Varying a minibinder against a bacterial DUF2750 protein

The target is a bacterial DUF2750 domain-containing protein. Its binding site combines hydrophobic side chains, including tryptophans and isoleucines, with acidic and polar residues on helices and loops.

Target sequence: MLGLKQDSIDQYNRFIEIVKKERLVWGLMSDSGWATAPSNEYEDTIIIPFWSHKAYAQRVATKEWATYKPTSIGFDEFVDSWLKGMNENGNIVGVNWNAHLIGKEIEPKDLAKDLLAK

Starting minibinder, 66 residues: DYAKRKAGKYKLFAKLALLRALRIIERILRRGSPNEEEVEEVIENLRKAIEYAEEALEYVRKLAKQ

In silico complex, binder last:
């Protein structure tokens, strides 16, 4: 329990550091659209997951996501369009989830605040 | 490639807004009566779903020009 929670926190901090530096975010996209998953923490809540590294997204592209490919989103588009729209719709962000689909879930407004902080 | 990614994003947002509206309707049906706030939330999410779908279509049309 504590190790998994600490790992999620470490992966969240890494996402913030790397995305601010590289100005790219990675999602998973197929011909049918962008990958989503049910929330592990909240009922009736859809998570849109994102990764700080192409390789992280690639490692999760297995089983039902095997046809999905890592697809980059620019920093400004991520914050101004994705997070803004997700916040308006009450959707939640999955951050650097591992191959078991375990990781930090965060509200778009809080993620945007951390990405925009100095 | 850009147009396809944008169309996919707005299609997803349209789907999520519609699912939220339908979930609220399902809750109302289980309870047997709506309240004013729920009705307004359904209407707002349906409007968003339409707007997002129109954005997605705009980008889909850009693919046809390529």
């Amino acid at each position: 329990m504590l190790g998994l929670k600490q790992d999620s926190i470490d992966q969240y901090n890494r996402f913030i550091e790397i995305v601010k530096k590289e100005r790219l975010v990675w999602g998973l996209m197929s011909d049918s659209g962008w990958a989503t998953a049910p929330s592990n923490e909240y009922e009736d809540t859809i998570i849109i997951p994102f990764w700080s590294h192409k390789a992280y997204a690639q490692r999760v592209a297995t089983k039902e996501w095997a046809t999905y490919k890592p697809t980059s989103i620019g920093f400004d588009e991520f914050v101004d369009s994705w997070l803004k729209g997700m916040n308006e719709n009450g959707n939640i962000v999955g951050v650097n989830w591992n191959a078991h689909l375990i990781g930090k879930e965060i509200e778009p407004k809080d993620l945007a605040k951390d990405l925009l902080a100095k | 490639d850009y147009a396809k990614r944008k169309a996919g994003k707005y299609k997803l947002f349209a789907k999520l807004a519609l699912l939220r509206a339908l979930r609220i309707i399902e809750r109302i049906l289980r309870r047997g009566s709506p309240n004013e706030e729920e009705v307004e939330e359904v209407i707002e999410n349906l409007r968003k779903a339409i707007e997002y779908a129109e954005e997605a279509l705009e980008y889909v049309r850009k693919l046809a020009k390529q």

Every structure and outcome described here was computed, not measured.

At the start, the binder made most of its contacts through its first helix. Its Leu12 rested on target Thr36 and Ile48, and its Phe13 on target Trp82, Gly85 and Met86. Binder Lys4 and Lys6 formed salt bridges with target Asp31 and Glu77, respectively. Each variant was built on, and compared with, the best design so far, called the current lead.

The first variant, G8A+L16G, had stronger predicted binding. Binder Leu16 had lain against target Ile46 and Asn91, whereas Gly16 only grazed target Asn89. Binder Ala8 brushed target Met29, Gly33 and Trp34, and binder Phe13 gained a backbone hydrogen bond with target Asn89. Removing the leucine may have let the helix settle differently, but neither change was tested alone. Both were carried forward.

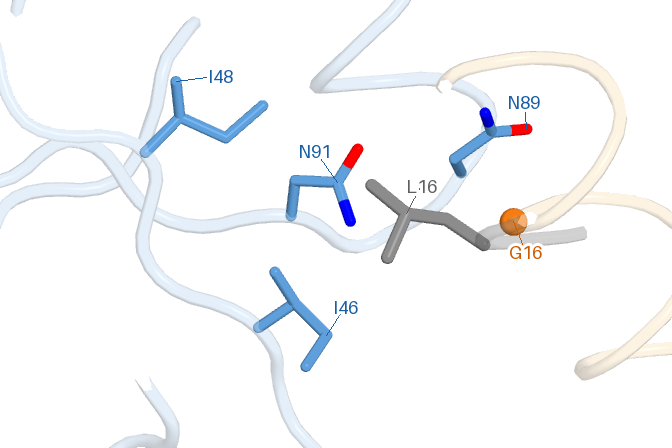
L16G is shown with the old side chain in gray, the new residue in orange, and target Ile46, Ile48, Asn89 and Asn91 in blue. The close-ups each come from a single predicted structure, whose polar contacts are dashed; the discussion ignores those that don't recur across predictions.

With L12I+E26K, the modelled interaction got much weaker, and the variant was dropped. Binder Ile12 kept the leucine's contact with target Ile48 but exchanged Thr36 for Trp34. Binder Lys26 made salt bridges to target Glu43 and Asp44, where the glutamate had made no lasting contact. Since those charges are complementary, the likelier cause was isoleucine, which branches closer to the backbone than leucine.

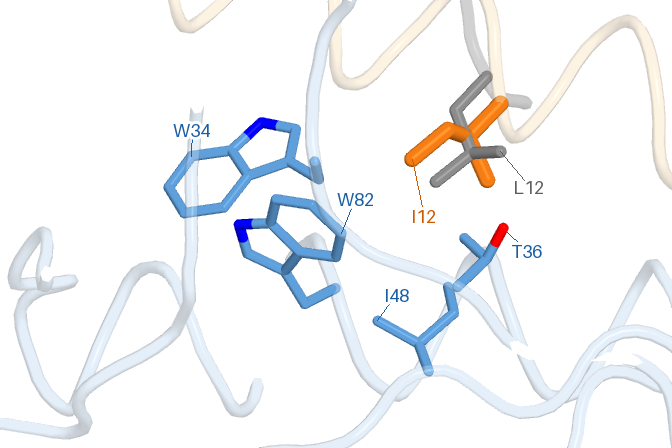
L12I is shown with target Trp34, Thr36, Ile48 and Trp82.

K9R+A17L had a strongly negative predicted effect, leaving the current lead in place. Binder Arg9 preserved the lysine's salt bridge to target Glu77 and its contact with Trp82, but lost the hydrogen bond to Ser81. Binder Leu17 pressed against target Asn89, which alanine had only skimmed. Either larger side chain may have been hard to accommodate.

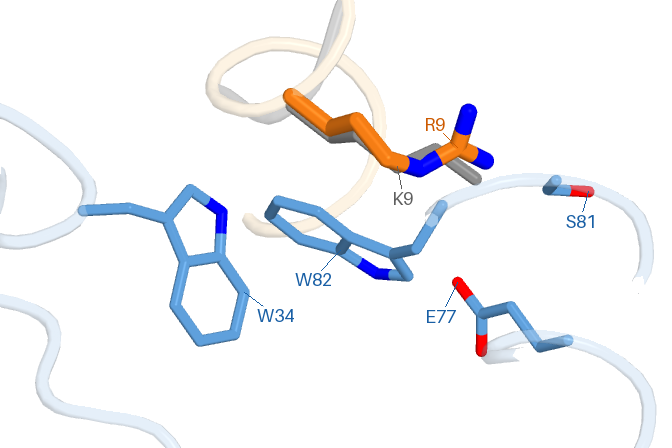
K9R is shown with target Trp34, Glu77, Ser81 and Trp82.

Predicted binding was stronger for R5K+E26K, which became the current lead. Binder Lys5 kept the arginine's contacts with target Met29, Trp34 and Thr71, trading a salt bridge with Glu77 for a hydrogen bond to the Ser72 backbone. Binder Lys26 again paired with target Glu43 and Asp44, and binder Lys15 and Leu19 settled on target Ile46. Seeing E26K in an improved design added to the suspicion that L12I had caused the earlier loss.

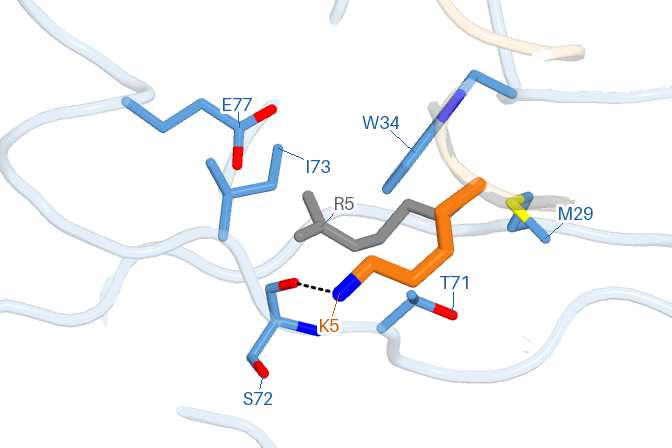
R5K is shown with target Met29, Trp34, Thr71, Ser72 and Glu77.

A17I+K48S made predicted binding much weaker and was discarded. Binder Ile17 leaned on target Asn89 more than alanine had, while Ser48, on the binder's second helix, gave up the lysine's faint contact with target Glu88. Binder Arg23 also lost its hydrogen bond to the backbone of target Glu43. Extra bulk at position 17 may have disturbed contacts farther along the helix.

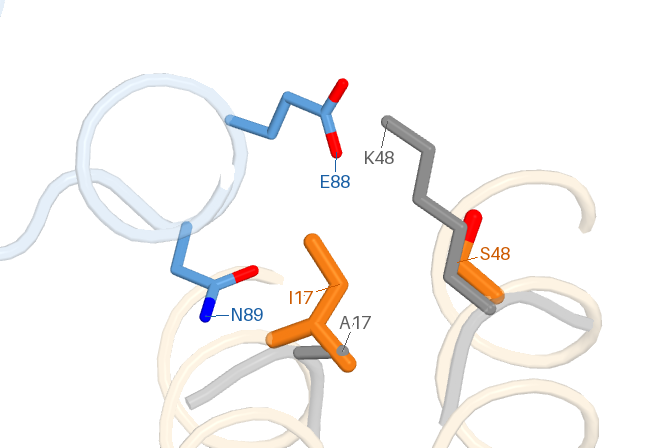
A17I+K48S is shown with target Glu88 and Asn89.

For L12V+K48Q, the predicted effect was strongly negative, and neither change was kept. Binder Val12 still reached target Ile48 but no longer Thr36, while binder Gln48 touched target Glu88 as lightly as lysine had. Both replacements for Leu12 had now lost the threonine contact, suggesting that leucine's shape lets it span this patch.

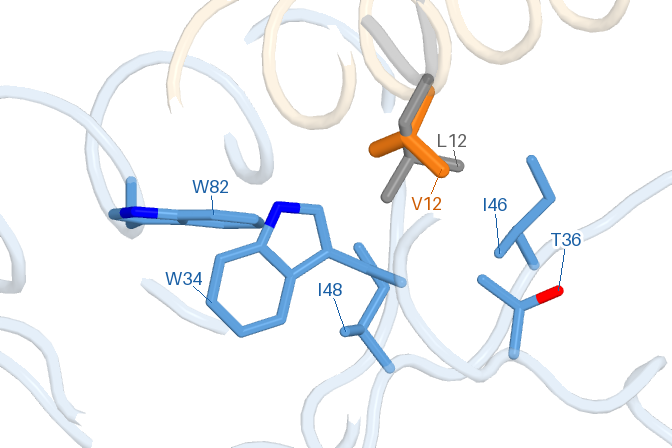
L12V is shown with target Trp34, Thr36, Ile46, Ile48 and Trp82.

K15P+A17V gave a far weaker modelled interaction and was set aside. In the current lead, binder Lys15 lay on target Ile46 and binder Ala17 grazed target Asn89. The variant could not be placed reliably on the target, so its contacts are unknown. Proline lacks the backbone amide hydrogen that a helix relies on and may have distorted the binding helix, though valine could also have contributed.

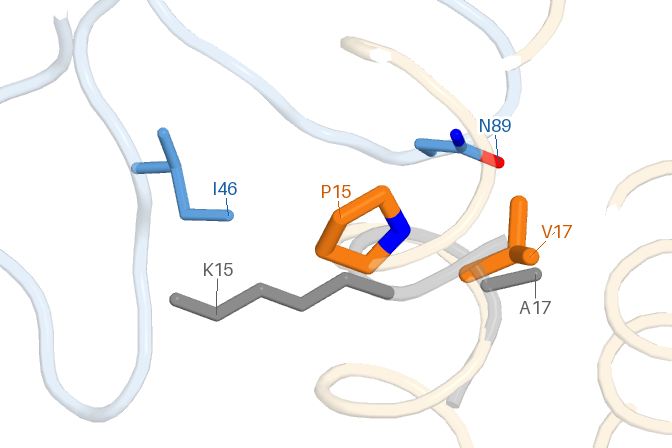
K15P+A17V is laid onto the earlier design's pose, beside target Ile46 and Asn89.

Predicted binding was weaker with K5S+Y10L+L19E, so the current lead stood. Binder Ser5 retained the backbone hydrogen bond with target Trp34 but lost the lysine's packing against Met29, Trp34 and Thr71. Binder Leu10 lacked the tyrosine's light touch on target Ser81, and binder Glu19 lacked the leucine's contact with target Ile46. Reduced packing at two separate places plausibly explains the decline.

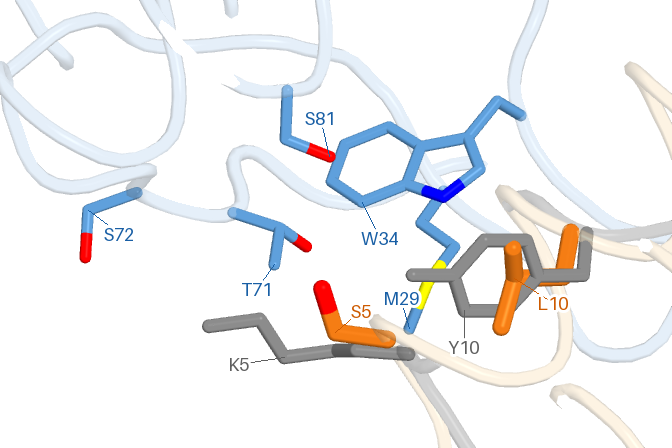
K5S and Y10L are shown with target Met29, Trp34, Thr71, Ser72 and Ser81.

The predicted effect of A8Q+K9L was large and negative, and the pair was rejected. Binder Gln8 went beyond alanine's light contacts, pressing on target Met29 and Gly33 and hydrogen bonding to the Asp31 backbone. Binder Leu9 lay against target Ser81 and Trp82 without the lysine's polar bonds. Meanwhile binder Phe13 lost its hold on target Trp82, so the new contacts may have come at the cost of shifting the helix.

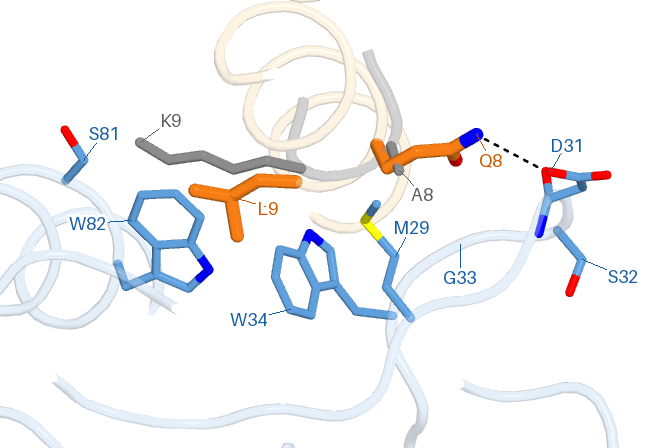
A8Q+K9L is shown with target Met29, Asp31, Gly33, Ser81 and Trp82.

K15R+K26N weakened the modelled interaction and was not retained. Binder Arg15 failed to keep the lysine's contact with target Ile46, and the neutral binder Asn26 lost the salt bridges to target Glu43 and Asp44. Binder Lys4 also disengaged from target Met29 and Asp31. The result fits a preference for positive charge beside the acidic loop, although the two changes cannot be separated.

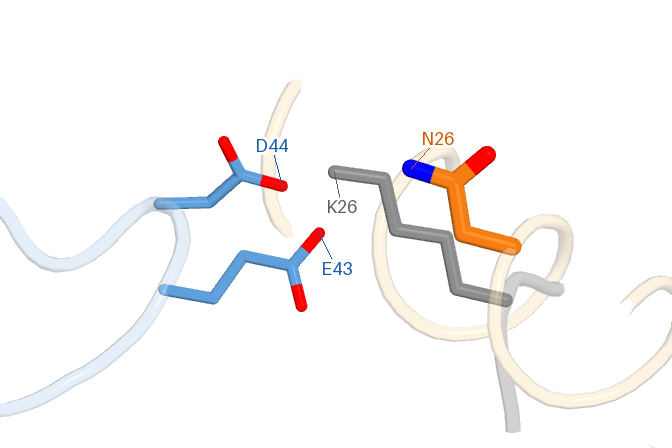
K26N is shown with target Glu43 and Asp44.

With K6V+L19M+R20K, predicted binding became much weaker, and the current lead remained. Binder Val6 could not replace the lysine's salt bridge to target Glu77. Binder Met19 covered target Ile46 as leucine had, and binder Lys20 swapped the arginine's packing on target Asn89 for a hydrogen bond to the Glu88 backbone. The missing charge pair is a plausible cause, but it was not isolated.

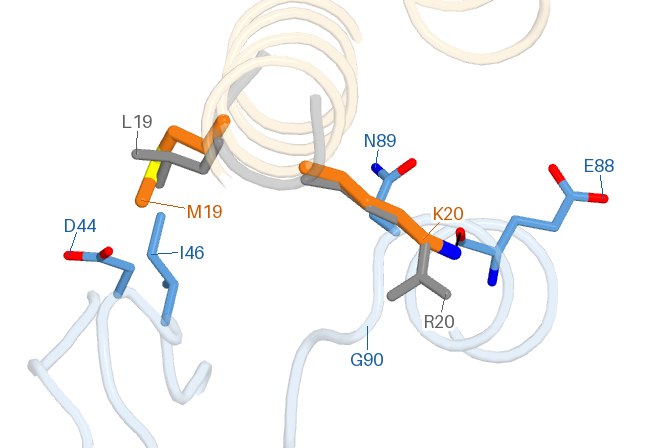
L19M and R20K are shown with target Asp44, Ile46, Glu88 and Asn89.

K6R+A17I+K48R produced a strongly negative predicted effect and went no further. Binder Arg6 kept the salt bridge to target Glu77, binder Arg48 added one to target Glu88, and binder Ile17 gained packing and a backbone hydrogen bond with target Asn89. However, binder Lys15 left target Ile46, and binder Arg23 and Lys26 lost bonds to target Glu43. Local gains can come with distant losses. Every enlargement of Ala17 had accompanied a large decline, though always alongside other changes.

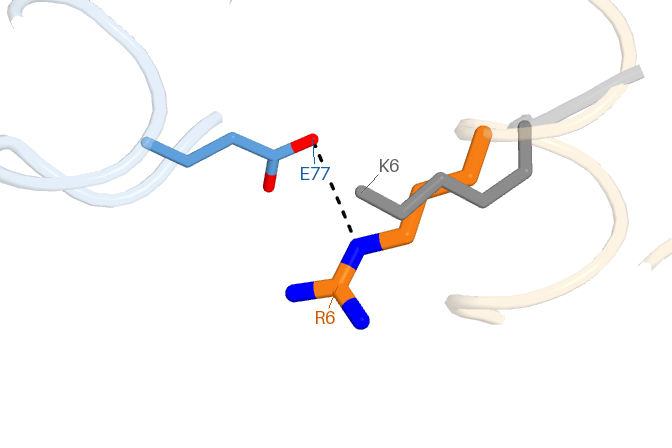
K6R is shown with target Glu77.

The modelled interaction got stronger with K9M+Y52N, and both changes were kept. Binder Met9 lay against target Ser81 and Trp82, giving up the lysine's hydrogen bond and salt bridge. On the second helix, binder Asn52 hydrogen bonded to target Asn89, whereas tyrosine had bonded to Glu88. Leucine at position 9 had made similar contacts in a variant that fared badly, so hydrophobicity alone is no explanation. Methionine's flexibility or the different accompanying change could account for the contrast.

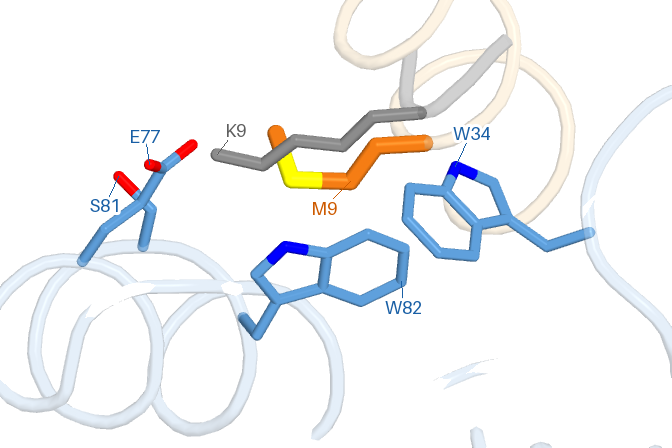
K9M is shown with target Trp34, Glu77, Ser81 and Trp82.

K5H+L19E left predicted binding much weaker and was dropped. Binder His5 reproduced the lysine's contacts with target Met29, Trp34 and Thr71, although nearby binder Lys11 lost its hydrogen bond to the backbone of target Ser32. Binder Glu19 again gave up target Ile46. A carboxylate probably suits neither that hydrophobic side chain nor the neighbouring acidic loop, but histidine may share the blame.

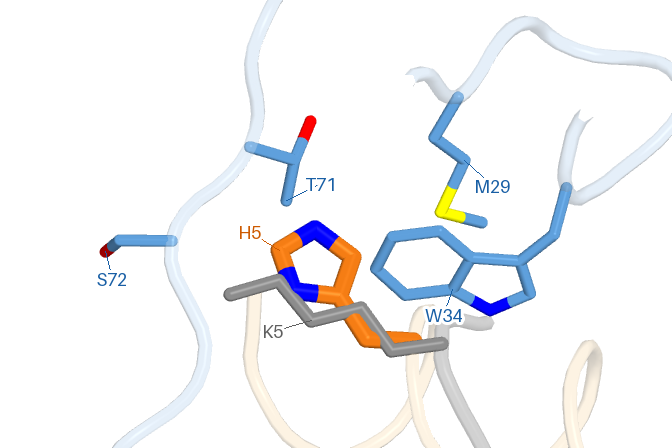
K5H is shown with target Met29, Trp34, Thr71 and Ser72.

A8G+L18G+L22K had a positive predicted effect and became the current lead. Binder Leu22 had made no stable contact, whereas Lys22 lay along target Asp44 and formed a salt bridge with it. Binder Leu19 also reached that aspartate. Restoring binder Gly8 loosened contact with target Trp34, and binder position 18 stayed off the interface. The new charge pair is the most evident explanation, though the glycines may have mattered too.

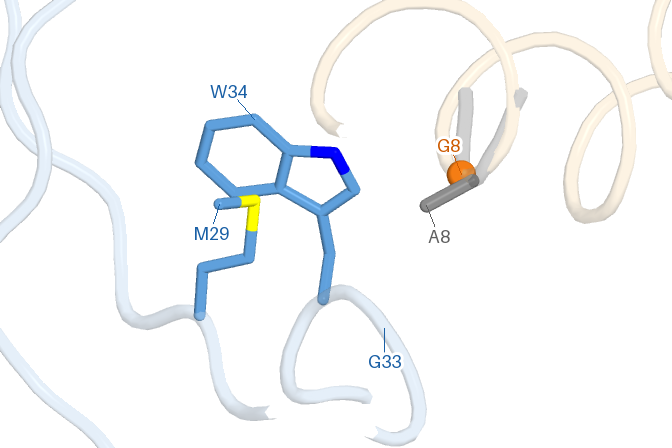
A8G is shown with target Met29, Gly33 and Trp34.

With K5P+K22L, the modelled interaction got far weaker, and neither change was adopted. The variant removed binder Lys5, which had rested on target Met29, Trp34 and Thr71, and binder Lys22, the partner of target Asp44. No dependable binding arrangement emerged. Lost packing, lost charge and helix disruption by proline are all possible causes.

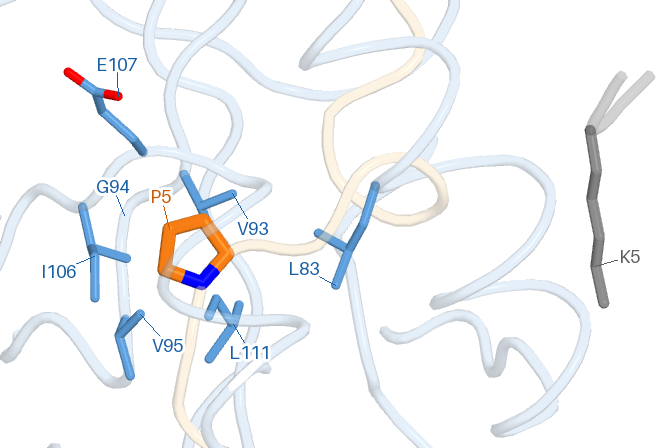
K5P is laid onto the earlier design's pose, with target residues including Leu83, Val93, Val95 and Ile106.

The best design overall was the one produced by A8G+L18G+L22K. It differed from the start by R5K+K9M+L16G+L18G+L22K+E26K+Y52N, with position 8 back at glycine. Its predicted binding was much stronger than the starting design's, and its interface was modelled with confidence.

Final sequence: DYAKKKAGMYKLFAKGAGLRAKRIIKRILRRGSPNEEEVEEVIENLRKAIENAEEALEYVRKLAKQ

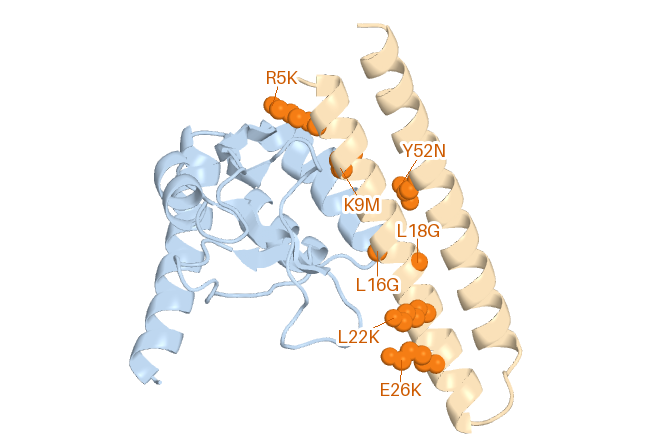
The final complex is shown with the target in pale blue, the binder in pale orange, and side chains that differ from the start as orange spheres.

For this target, the predictions favor a helix with a hydrophobic centre and positive charge on either side. In the centre, binder Met9 and Phe13 cover target Trp82 and its helical neighbours, binder Leu12 spans target Thr36 and Ile48, and binder Lys15 and Leu19 cover target Ile46. Toward the amino terminus, binder Lys4 and Lys6 pair with target Asp31 and Glu77, while the long side chain of binder Lys5 lies across target Met29, Trp34 and Thr71. At the other end, binder Lys22, Arg23 and Lys26 engage the target's acidic Glu43 and Asp44 loop. The second helix adds hydrogen bonds from Lys48 and Asn52 to target Glu88 and Asn89.

The predictions also favor small residues between these anchors: glycine or alanine at binder position 8, glycine at 16 and alanine at 17. They argue against isoleucine or valine at 12, extra bulk at 17, glutamate at 19, neutral replacements for the lysines at 6, 22 and 26, and proline in the binding helix. Because every variant combined changes, these preferences remain inferences, best supported where the same pattern recurred.